A methionine on one of the helices of NfuA, an Fe-S cluster biogenesis protein from Actinomycetes, is the landmark of this site, which also takes in a neighboring helix and an adjoining loop. The binder is a 64-residue minibinder. All structures and binding effects described here are computed predictions, and none is a measurement.

Target sequence: MTEDDIELGAEVQRTLDSRIRPLLNVDAGDIEITSVRDGLVELELLGSCRRCLLKLGCQAEMVLPTLRSRFAARGATFSIRGVPDHVGGSPDGAS

Starting binder: SFHRRRYEGKSKSAKRVIDESLKRAEGEKSPKKVLKIIMKILKNYKGSDSREVLWNAYFMIMAQ

Predicted starting complex, target first:
């Protein structure tokens, strides 16, 4: 775990708290960071969000593109535990 | 951007909700207040994409 990973985790957490978690909380959902390693940020959906991983309109479809776009310049990649990488479109950070 | 592109593909009624949300929430910085504004407008919206419309409006407002 590097200082860069610690800084990235803090920035992502601030983004979750300020922009993403308020929206998820409307439906009794939430999200948390489970790991930050070598620019890879692993996340987990909590509450009601866990039930809709394969449905259109699942929060993962909107959260992943938002995080990927916001942190593209940092070189960060994002995945949600239990969510296939193709959700939210092709993995942009993998190209 | 991603949210702008999703907006362009929405139905007229969905676009109307998002446009009204942008107008009513202009200058608002509080996530809770923004969500309250959008959800009030969405009460009359009958499309099956209501959640995506909520999210689309929210992120477009918060990007201002």
């Amino acid at each position: 775990m590097t200082e860069d990973d610690i800084e990235l985790g803090a920035e992502v957490q601030r983004t979750l708290d300020s922009r993403i978690r308020p929206l998820l909380n409307v439906d009794a959902g939430d999200i948390e960071i489970t790991s930050v390693r070598d620019g890879l940020v692993e996340l987990e959906l909590l509450g009601s969000c866990r039930r809709c991983l394969l449905k259109l309109g699942c929060q993962a479809e909107m959260v992943l593109p938002t995080l990927r776009s916001r942190f593209a310049a940092r070189g960060a990649t994002f995945s949600i535990r239990g969510v296939p990488d193709h959700v939210g479109g092709s993995p942009d950070g993998a190209s | 951007s991603f949210h702008r592109r999703r907006y362009e593909g929405k139905s007229k009624s969905a676009k109307r909700v998002i446009d009204e949300s942008l107008k009513r929430a202009e200058g608002e910085k509080s996530p809770k207040k923004v969500l309250k504004i959008i959800m009030k407008i969405l009460k009359n919206y009958k499309g099956s994409d209501s959640r995506e419309v909520l999210w689309n409006a929210y992120f477009m407002i918060m990007a201002q």

At the start, the binder's fourth helix lays Leu54, Trp55, Tyr58 and Phe59 against the target's Leu23. Its first helix meets the target's Met62, and its third covers the target's Pro22 and Val26. Each candidate is built on the incumbent, the best design so far, and compared with it. Substitutions always refer to the binder.

## Candidate 1: R51N, A63W

The R51N/A63W variant is predicted to bind less strongly than the starting design, which stays the incumbent. Binder Arg51 forms a salt bridge with target Asp27, which a short, neutral asparagine cannot reproduce. Binder Ala63 only grazes target Arg19, and tryptophan adds much bulk there. The variant has no reliable modelled placement, and either substitution could be responsible.

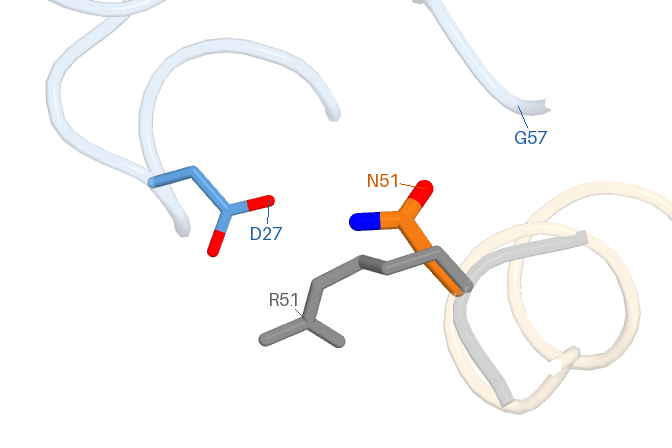
R51N near target Asp27 and Gly57, overlaid on the earlier design's pose, with the old side chain gray, the new one orange and target residues blue. Throughout, dashed lines are the polar contacts of just the one model drawn; a bond that most other predictions lack is treated as absent in the text.

## Candidate 2: W55L, F59L

Variant W55L/F59L behaves in the prediction as a compromised binder. Binder Trp55 rests on the target's Leu23, Gln59 and Met62, and binder Phe59 on its Ile20, Leu23 and Thr66. Leucines keep the hydrophobic character but offer less surface. No convincing complex emerges, perhaps because shrinking both rings at once leaves the center underfilled.

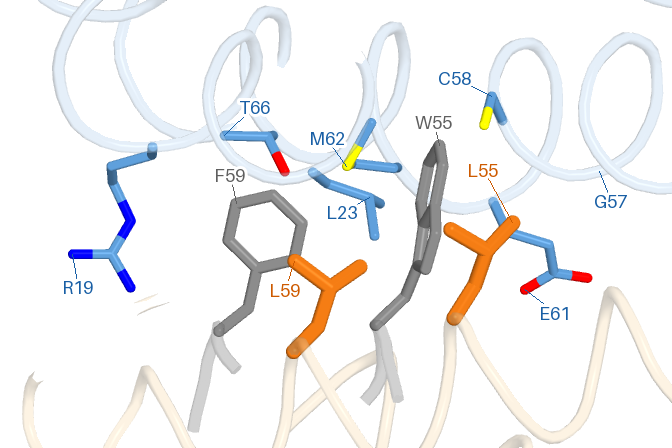
W55L and F59L, with target residues including Leu23, Met62 and Thr66.

## Candidate 3: K10R

The K10R variant is predicted to bind less tightly than the incumbent. Binder Lys10 sits in a loop without lasting target contact, and arginine keeps its charge. Even so, the variant's position on the target becomes uncertain, a result the contacts do not explain.

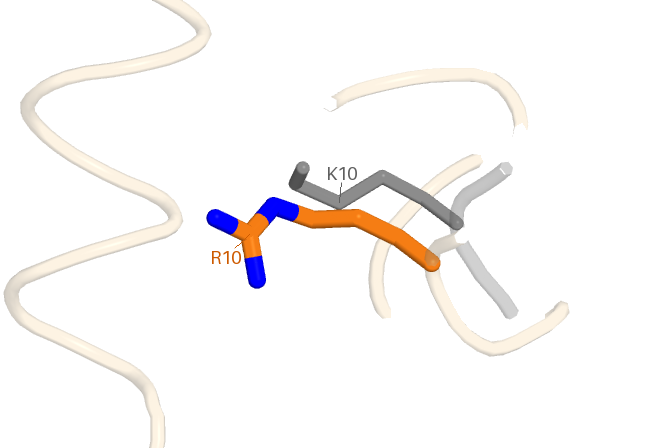
K10R, with no target residue near enough to be drawn.

## Candidate 4: L22I, W55Y

Swap in L22I and W55Y and the binder is predicted to be far stronger, making this the new incumbent. Binder position 22, on the second helix, stays clear of the target. Tyr55 keeps the tryptophan's contacts with target Leu23, Gln59 and Met62, reaches Leu24, and hydrogen-bonds to Gln59.

Elsewhere, binder His3 gains a hydrogen bond to the backbone of target Met62, binder Glu52 meets target Cys58, and binder Phe59 reaches target Val63. A slimmer ring with a polar tip may let the helix seat better, though a contribution from L22I cannot be excluded.

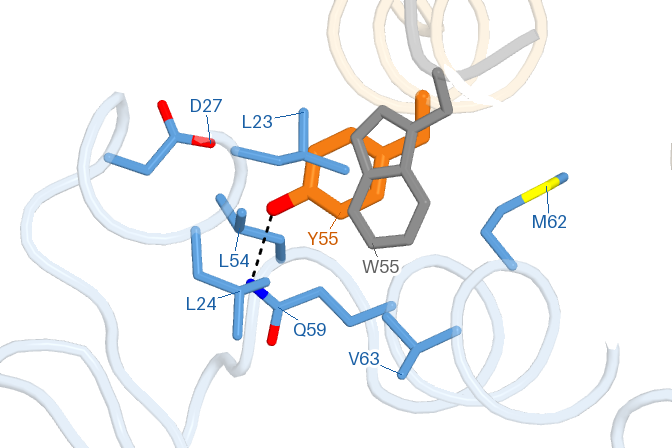
W55Y, with target residues including Leu23, Leu24, Gln59 and Met62.

## Candidate 5: R6A, R51W

The R6A/R51W variant is expected to bind much less strongly. In the incumbent, binder Arg6 pairs with target Glu61 and binder Arg51 with target Asp27. Neither alanine nor tryptophan can form a salt bridge, and the modelling finds no dependable binding mode. The acidic residues seem to favor positive partners, although the two losses cannot be weighed separately.

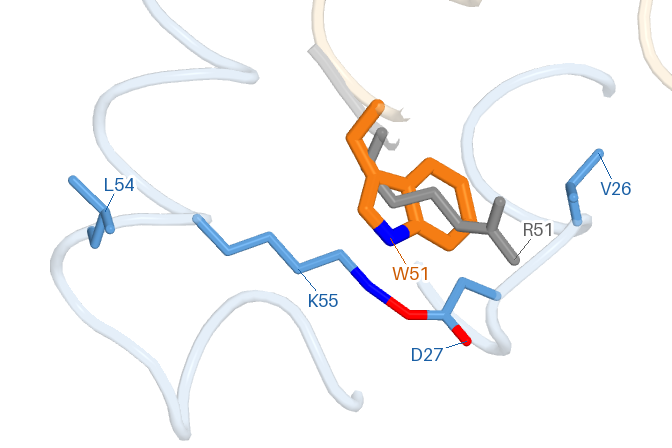
R51W, with target residues including Val26 and Asp27.

## Candidate 6: R6V, L35R, Y55W, Y58I

Variant R6V/L35R/Y55W/Y58I is modelled as a severely compromised binder. Val6 gives up the salt bridge to target Glu61, and Arg35 puts a charge where leucine covers target Pro22, Leu23 and Val26. Trp55 drops the hydroxyl suited to target Gln59, while Ile58 cannot make the tyrosine's hydrogen bond to the backbone of target Arg19. With no settled pose, the blame cannot be divided.

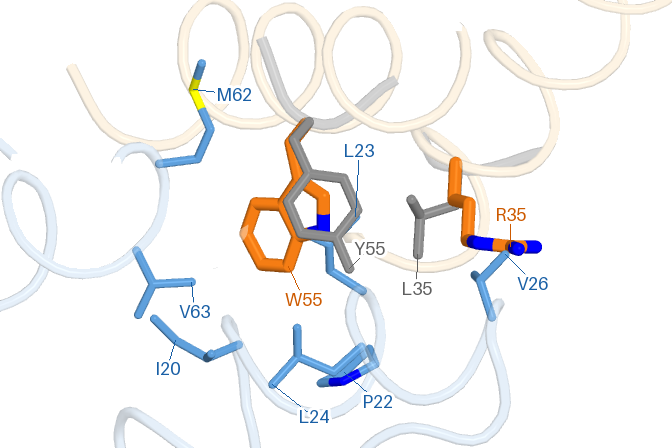
Y55W and L35R, overlaid on the earlier design's pose, with target residues including Pro22, Leu23 and Val26.

## Candidate 7: E52F

The E52F variant is expected to hold the target less tightly than the incumbent. Binder Glu52 lies against target Cys58, whereas phenylalanine merely brushes Cys58 and Met62. The ring apparently finds no pocket at this edge of the site to repay its added hydrophobic surface.

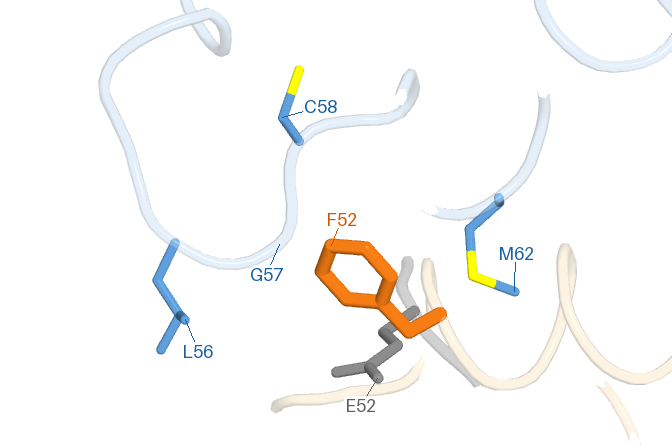
E52F beside target Leu56, Gly57, Cys58 and Met62.

## Candidate 8: V34I

With V34I the binder ends up stronger in the prediction and becomes the incumbent, retaining Ile22 and Tyr55. Neither valine nor isoleucine at this third-helix position keeps contact with the target, but the binder's own Met62 now packs against target Arg19. The extra carbon may adjust packing within the binder, so the benefit is presumably indirect.

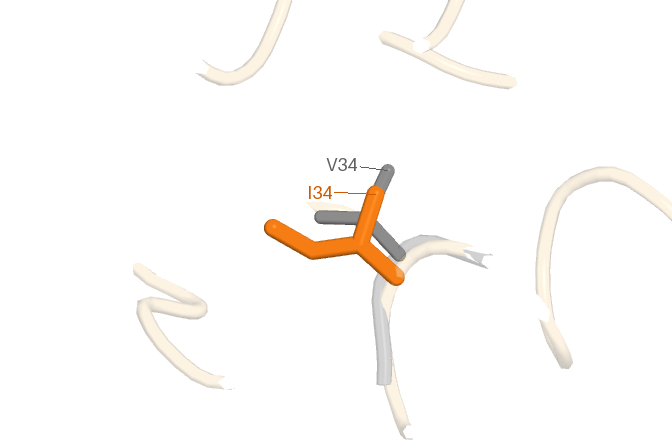
V34I, with no target residue within drawing range.

## Candidate 9: G9S, E52S

The G9S/E52S variant is computed to bind less strongly. Binder position 9 is off the interface with either residue. Binder Glu52 now rests on target Met62, and the shorter serine loses that contact and hardly reaches target Cys58. Binder His3 gains a hydrogen bond to target Thr66, which appears insufficient to compensate.

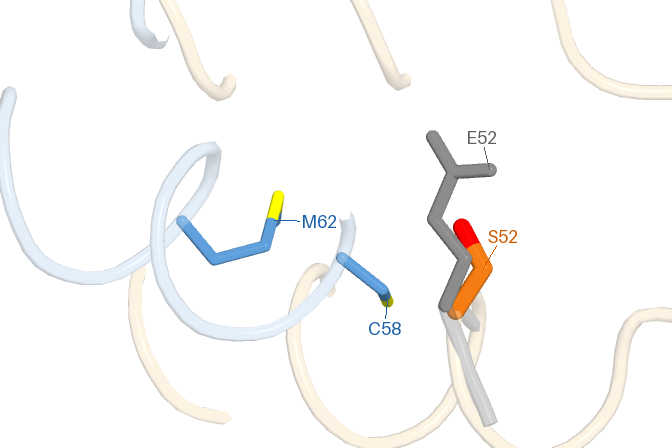
E52S near target Cys58 and Met62.

## Candidate 10: F2Y, E52K, Y58F, F59R

Variant F2Y/E52K/Y58F/F59R comes out of the modelling as a much poorer binder. Tyr2 adds a hydroxyl to a ring that lies on target Met62 and Pro65, Lys52 reverses a charge, and Phe58 lacks the hydroxyl for the backbone of target Arg19. Arg59 brings a charge among target Ile20, Leu23, Met62 and Val63. That looks the harshest change chemically, but it is not isolated, and there is no trustworthy complex to inspect.

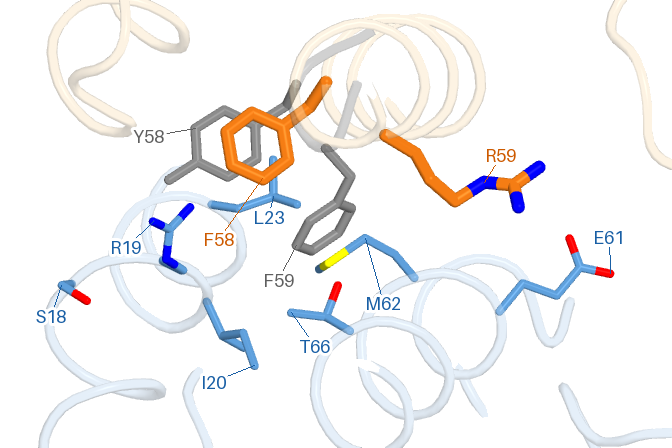
F59R and Y58F, with target residues including Arg19, Ile20, Leu23 and Met62.

## Candidate 11: L35R, Y55D, F59L, A63L

The L35R/Y55D/F59L/A63L variant is predicted to bind far less tightly than the incumbent, and its docking is unresolved. Binder Tyr55, which here hydrogen-bonds to target Asp27 as well as Gln59, becomes an acid that could repel Asp27. Arg35 again places charge at a nonpolar patch, Leu59 shrinks a central side chain, and Leu63 adds bulk near target Arg19. Several of these could contribute.

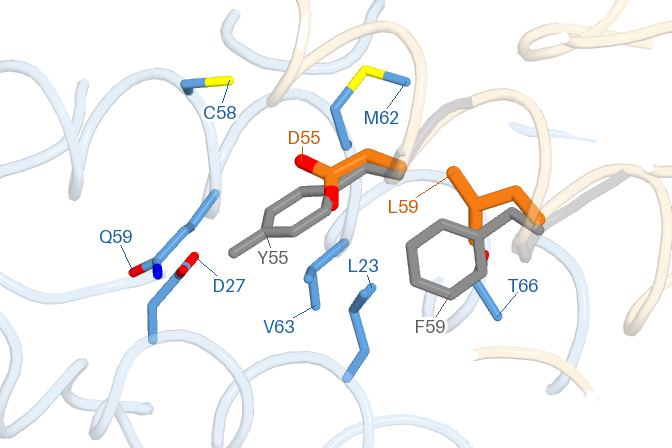
F59L and Y55D, overlaid on the earlier design's pose, with target residues including Leu23, Asp27, Gln59 and Met62.

## Candidate 12: L35K, A63S

Introduce L35K and A63S and the expected binding is far weaker, with no well-defined pose. Binder Ala63 scarcely meets the target, so serine seems a mild change. Lysine in place of binder Leu35 is the likelier cause, since target Pro22, Leu23 and Val26 offer nothing to balance its charge. This agrees with the Arg35 candidates, though none changes position 35 alone.

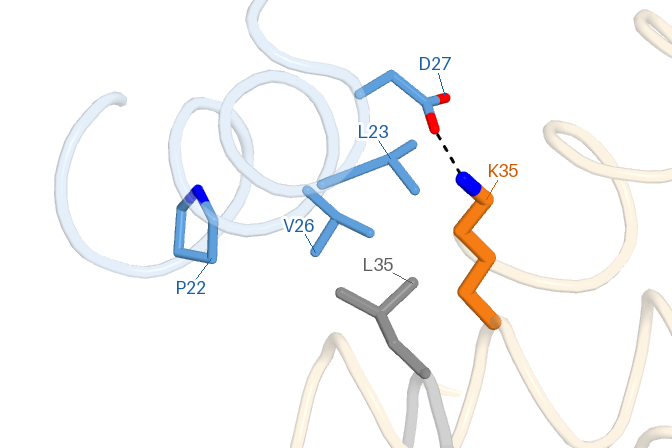
L35K facing target Pro22, Leu23, Val26 and Asp27.

## Candidate 13: E52S

The E52S variant is predicted to bind far less strongly. Binder Ser52 loses the glutamate's packing on target Met62 and finds no stable replacement. Binder His3 also trades its hydrogen bond to the backbone of target Met62 for one to Thr66, suggesting a shift across the interface. Serine alone is therefore unfavorable in this incumbent. The contacts leave unclear why the drop is milder alongside G9S.

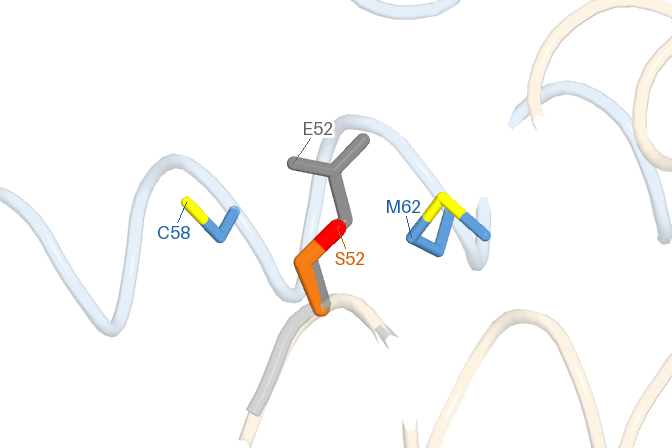
E52S, shown with target Cys58 and Met62.

## Candidate 14: H3F, P31H, E52H, L54I

Variant H3F/P31H/E52H/L54I behaves computationally as a heavily compromised binder. Phe3 cannot keep the histidine's hydrogen bond to the backbone of target Met62. His31 replaces a compact proline lying on target Pro22, His52 alters a contact with target Met62, and Ile54 changes the branching against target Leu23. No credible arrangement is found, so the individual effects remain unknown.

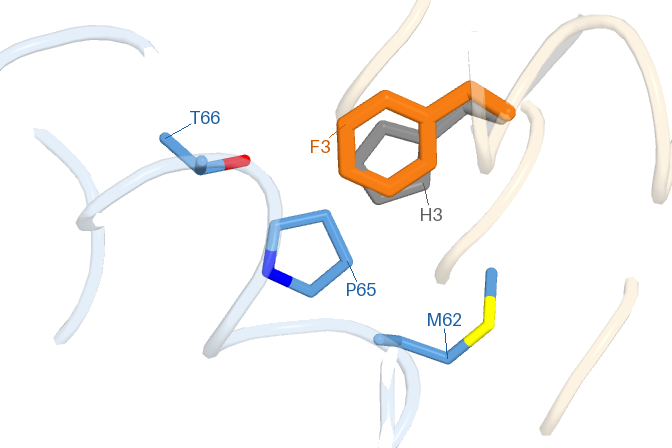
H3F, overlaid on the earlier design's pose, near target Met62, Pro65 and Thr66.

## Candidate 15: H3T, K23R, E52S, Y55A

The H3T/K23R/E52S/Y55A variant is predicted to bind more tightly and takes over as incumbent. Binder Thr3 still packs on target Met62, without the hydrogen bond, and binder Arg23 is off the interface. Ala55 gives up all the tyrosine's contacts except target Met62. Binder Phe2 also loses target Glu61 and Gly88, and binder Phe59 loses target Val63.

In exchange, binder Ser52 packs on target Gly57 and hydrogen-bonds to Glu61, while binder Arg51 packs on target Gln59. Removing the ring at 55 may let this stretch of helix approach the target's loop, which would explain why serine now finds partners. No single substitution can take the credit.

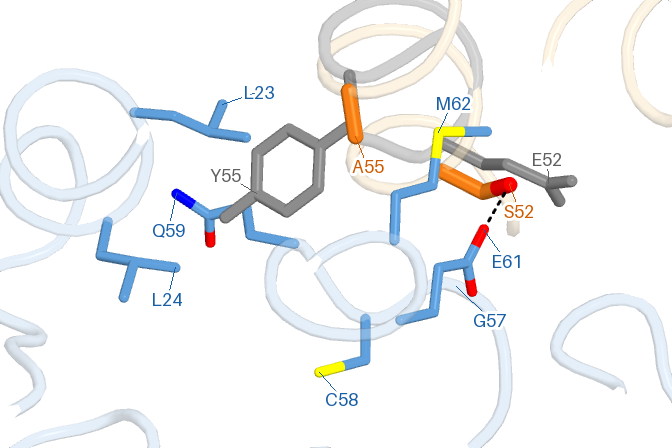
Y55A and E52S, with target residues including Gly57, Gln59, Glu61 and Met62.

## Candidate 16: A55W

Put in A55W and the binder is computed to be far weaker, so the incumbent stands. Binder Trp55 touches target Leu23 as well as Met62. However, binder Ser52 loses target Gly57 and Glu61, and binder Arg51 no longer packs on target Gln59. This single substitution supports the inference that those contacts need room at position 55.

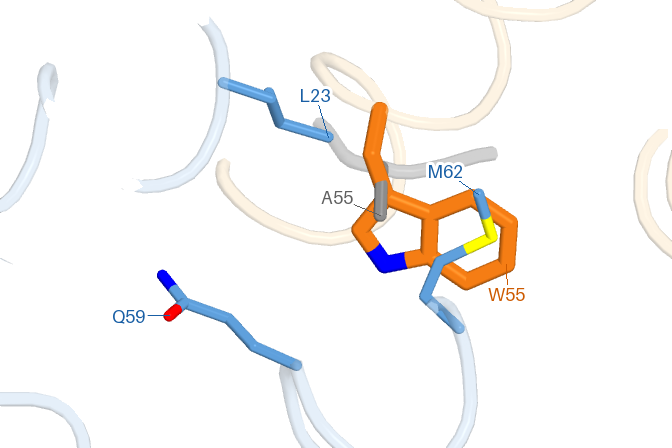
A55W among target Leu23, Gln59 and Met62.

## The resulting design

Candidate 15 is the best overall, with a confidently modelled interface and much stronger predicted binding than the start. It carries H3T, L22I, K23R, V34I, E52S and W55A, the last by way of tyrosine.

Final binder: SFTRRRYEGKSKSAKRVIDESIRRAEGEKSPKKILKIIMKILKNYKGSDSRSVLANAYFMIMAQ

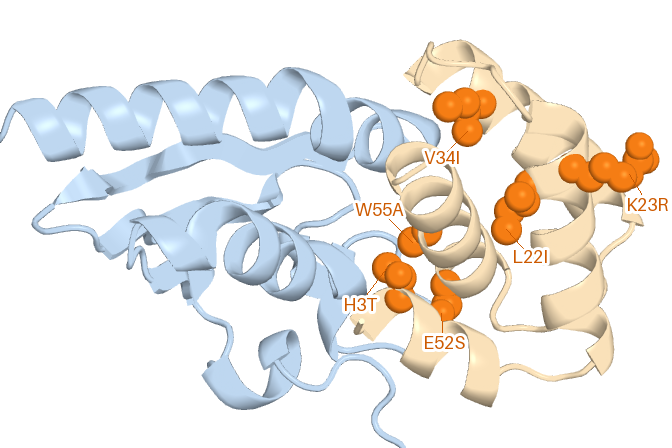
The whole final complex, with the target pale blue, the binder pale orange and side chains that differ from the start as orange spheres.

## What the target wants

The predictions favor nonpolar cover for the target's hydrophobic face. Binder Phe59 lies on target Ile20, Leu23 and Met62, with binder Leu54 also on Leu23. Binder Pro31, Leu35 and Met39 cover the patch around target Pro22 and Val26, and binder Phe2 rests on target Met62 and Pro65. Around these, the favored design keeps Tyr58 for the backbone of target Arg19, and Arg6 and Arg51 for target Glu61 and Asp27. Support for these positions comes from modelled contacts and combined substitutions.

Binder positions 52 and 55 are best chosen together. Glutamate suits 52 beside Tyr55, while the top-ranked design pairs Ser52 with Ala55. Away from the interface, isoleucine is favored over valine at binder position 34. The predictions argue against a large ring at 55 beside Ser52, phenylalanine at 52 and, less directly, charge at 35 or 59 or loss of the salt-bridging arginines.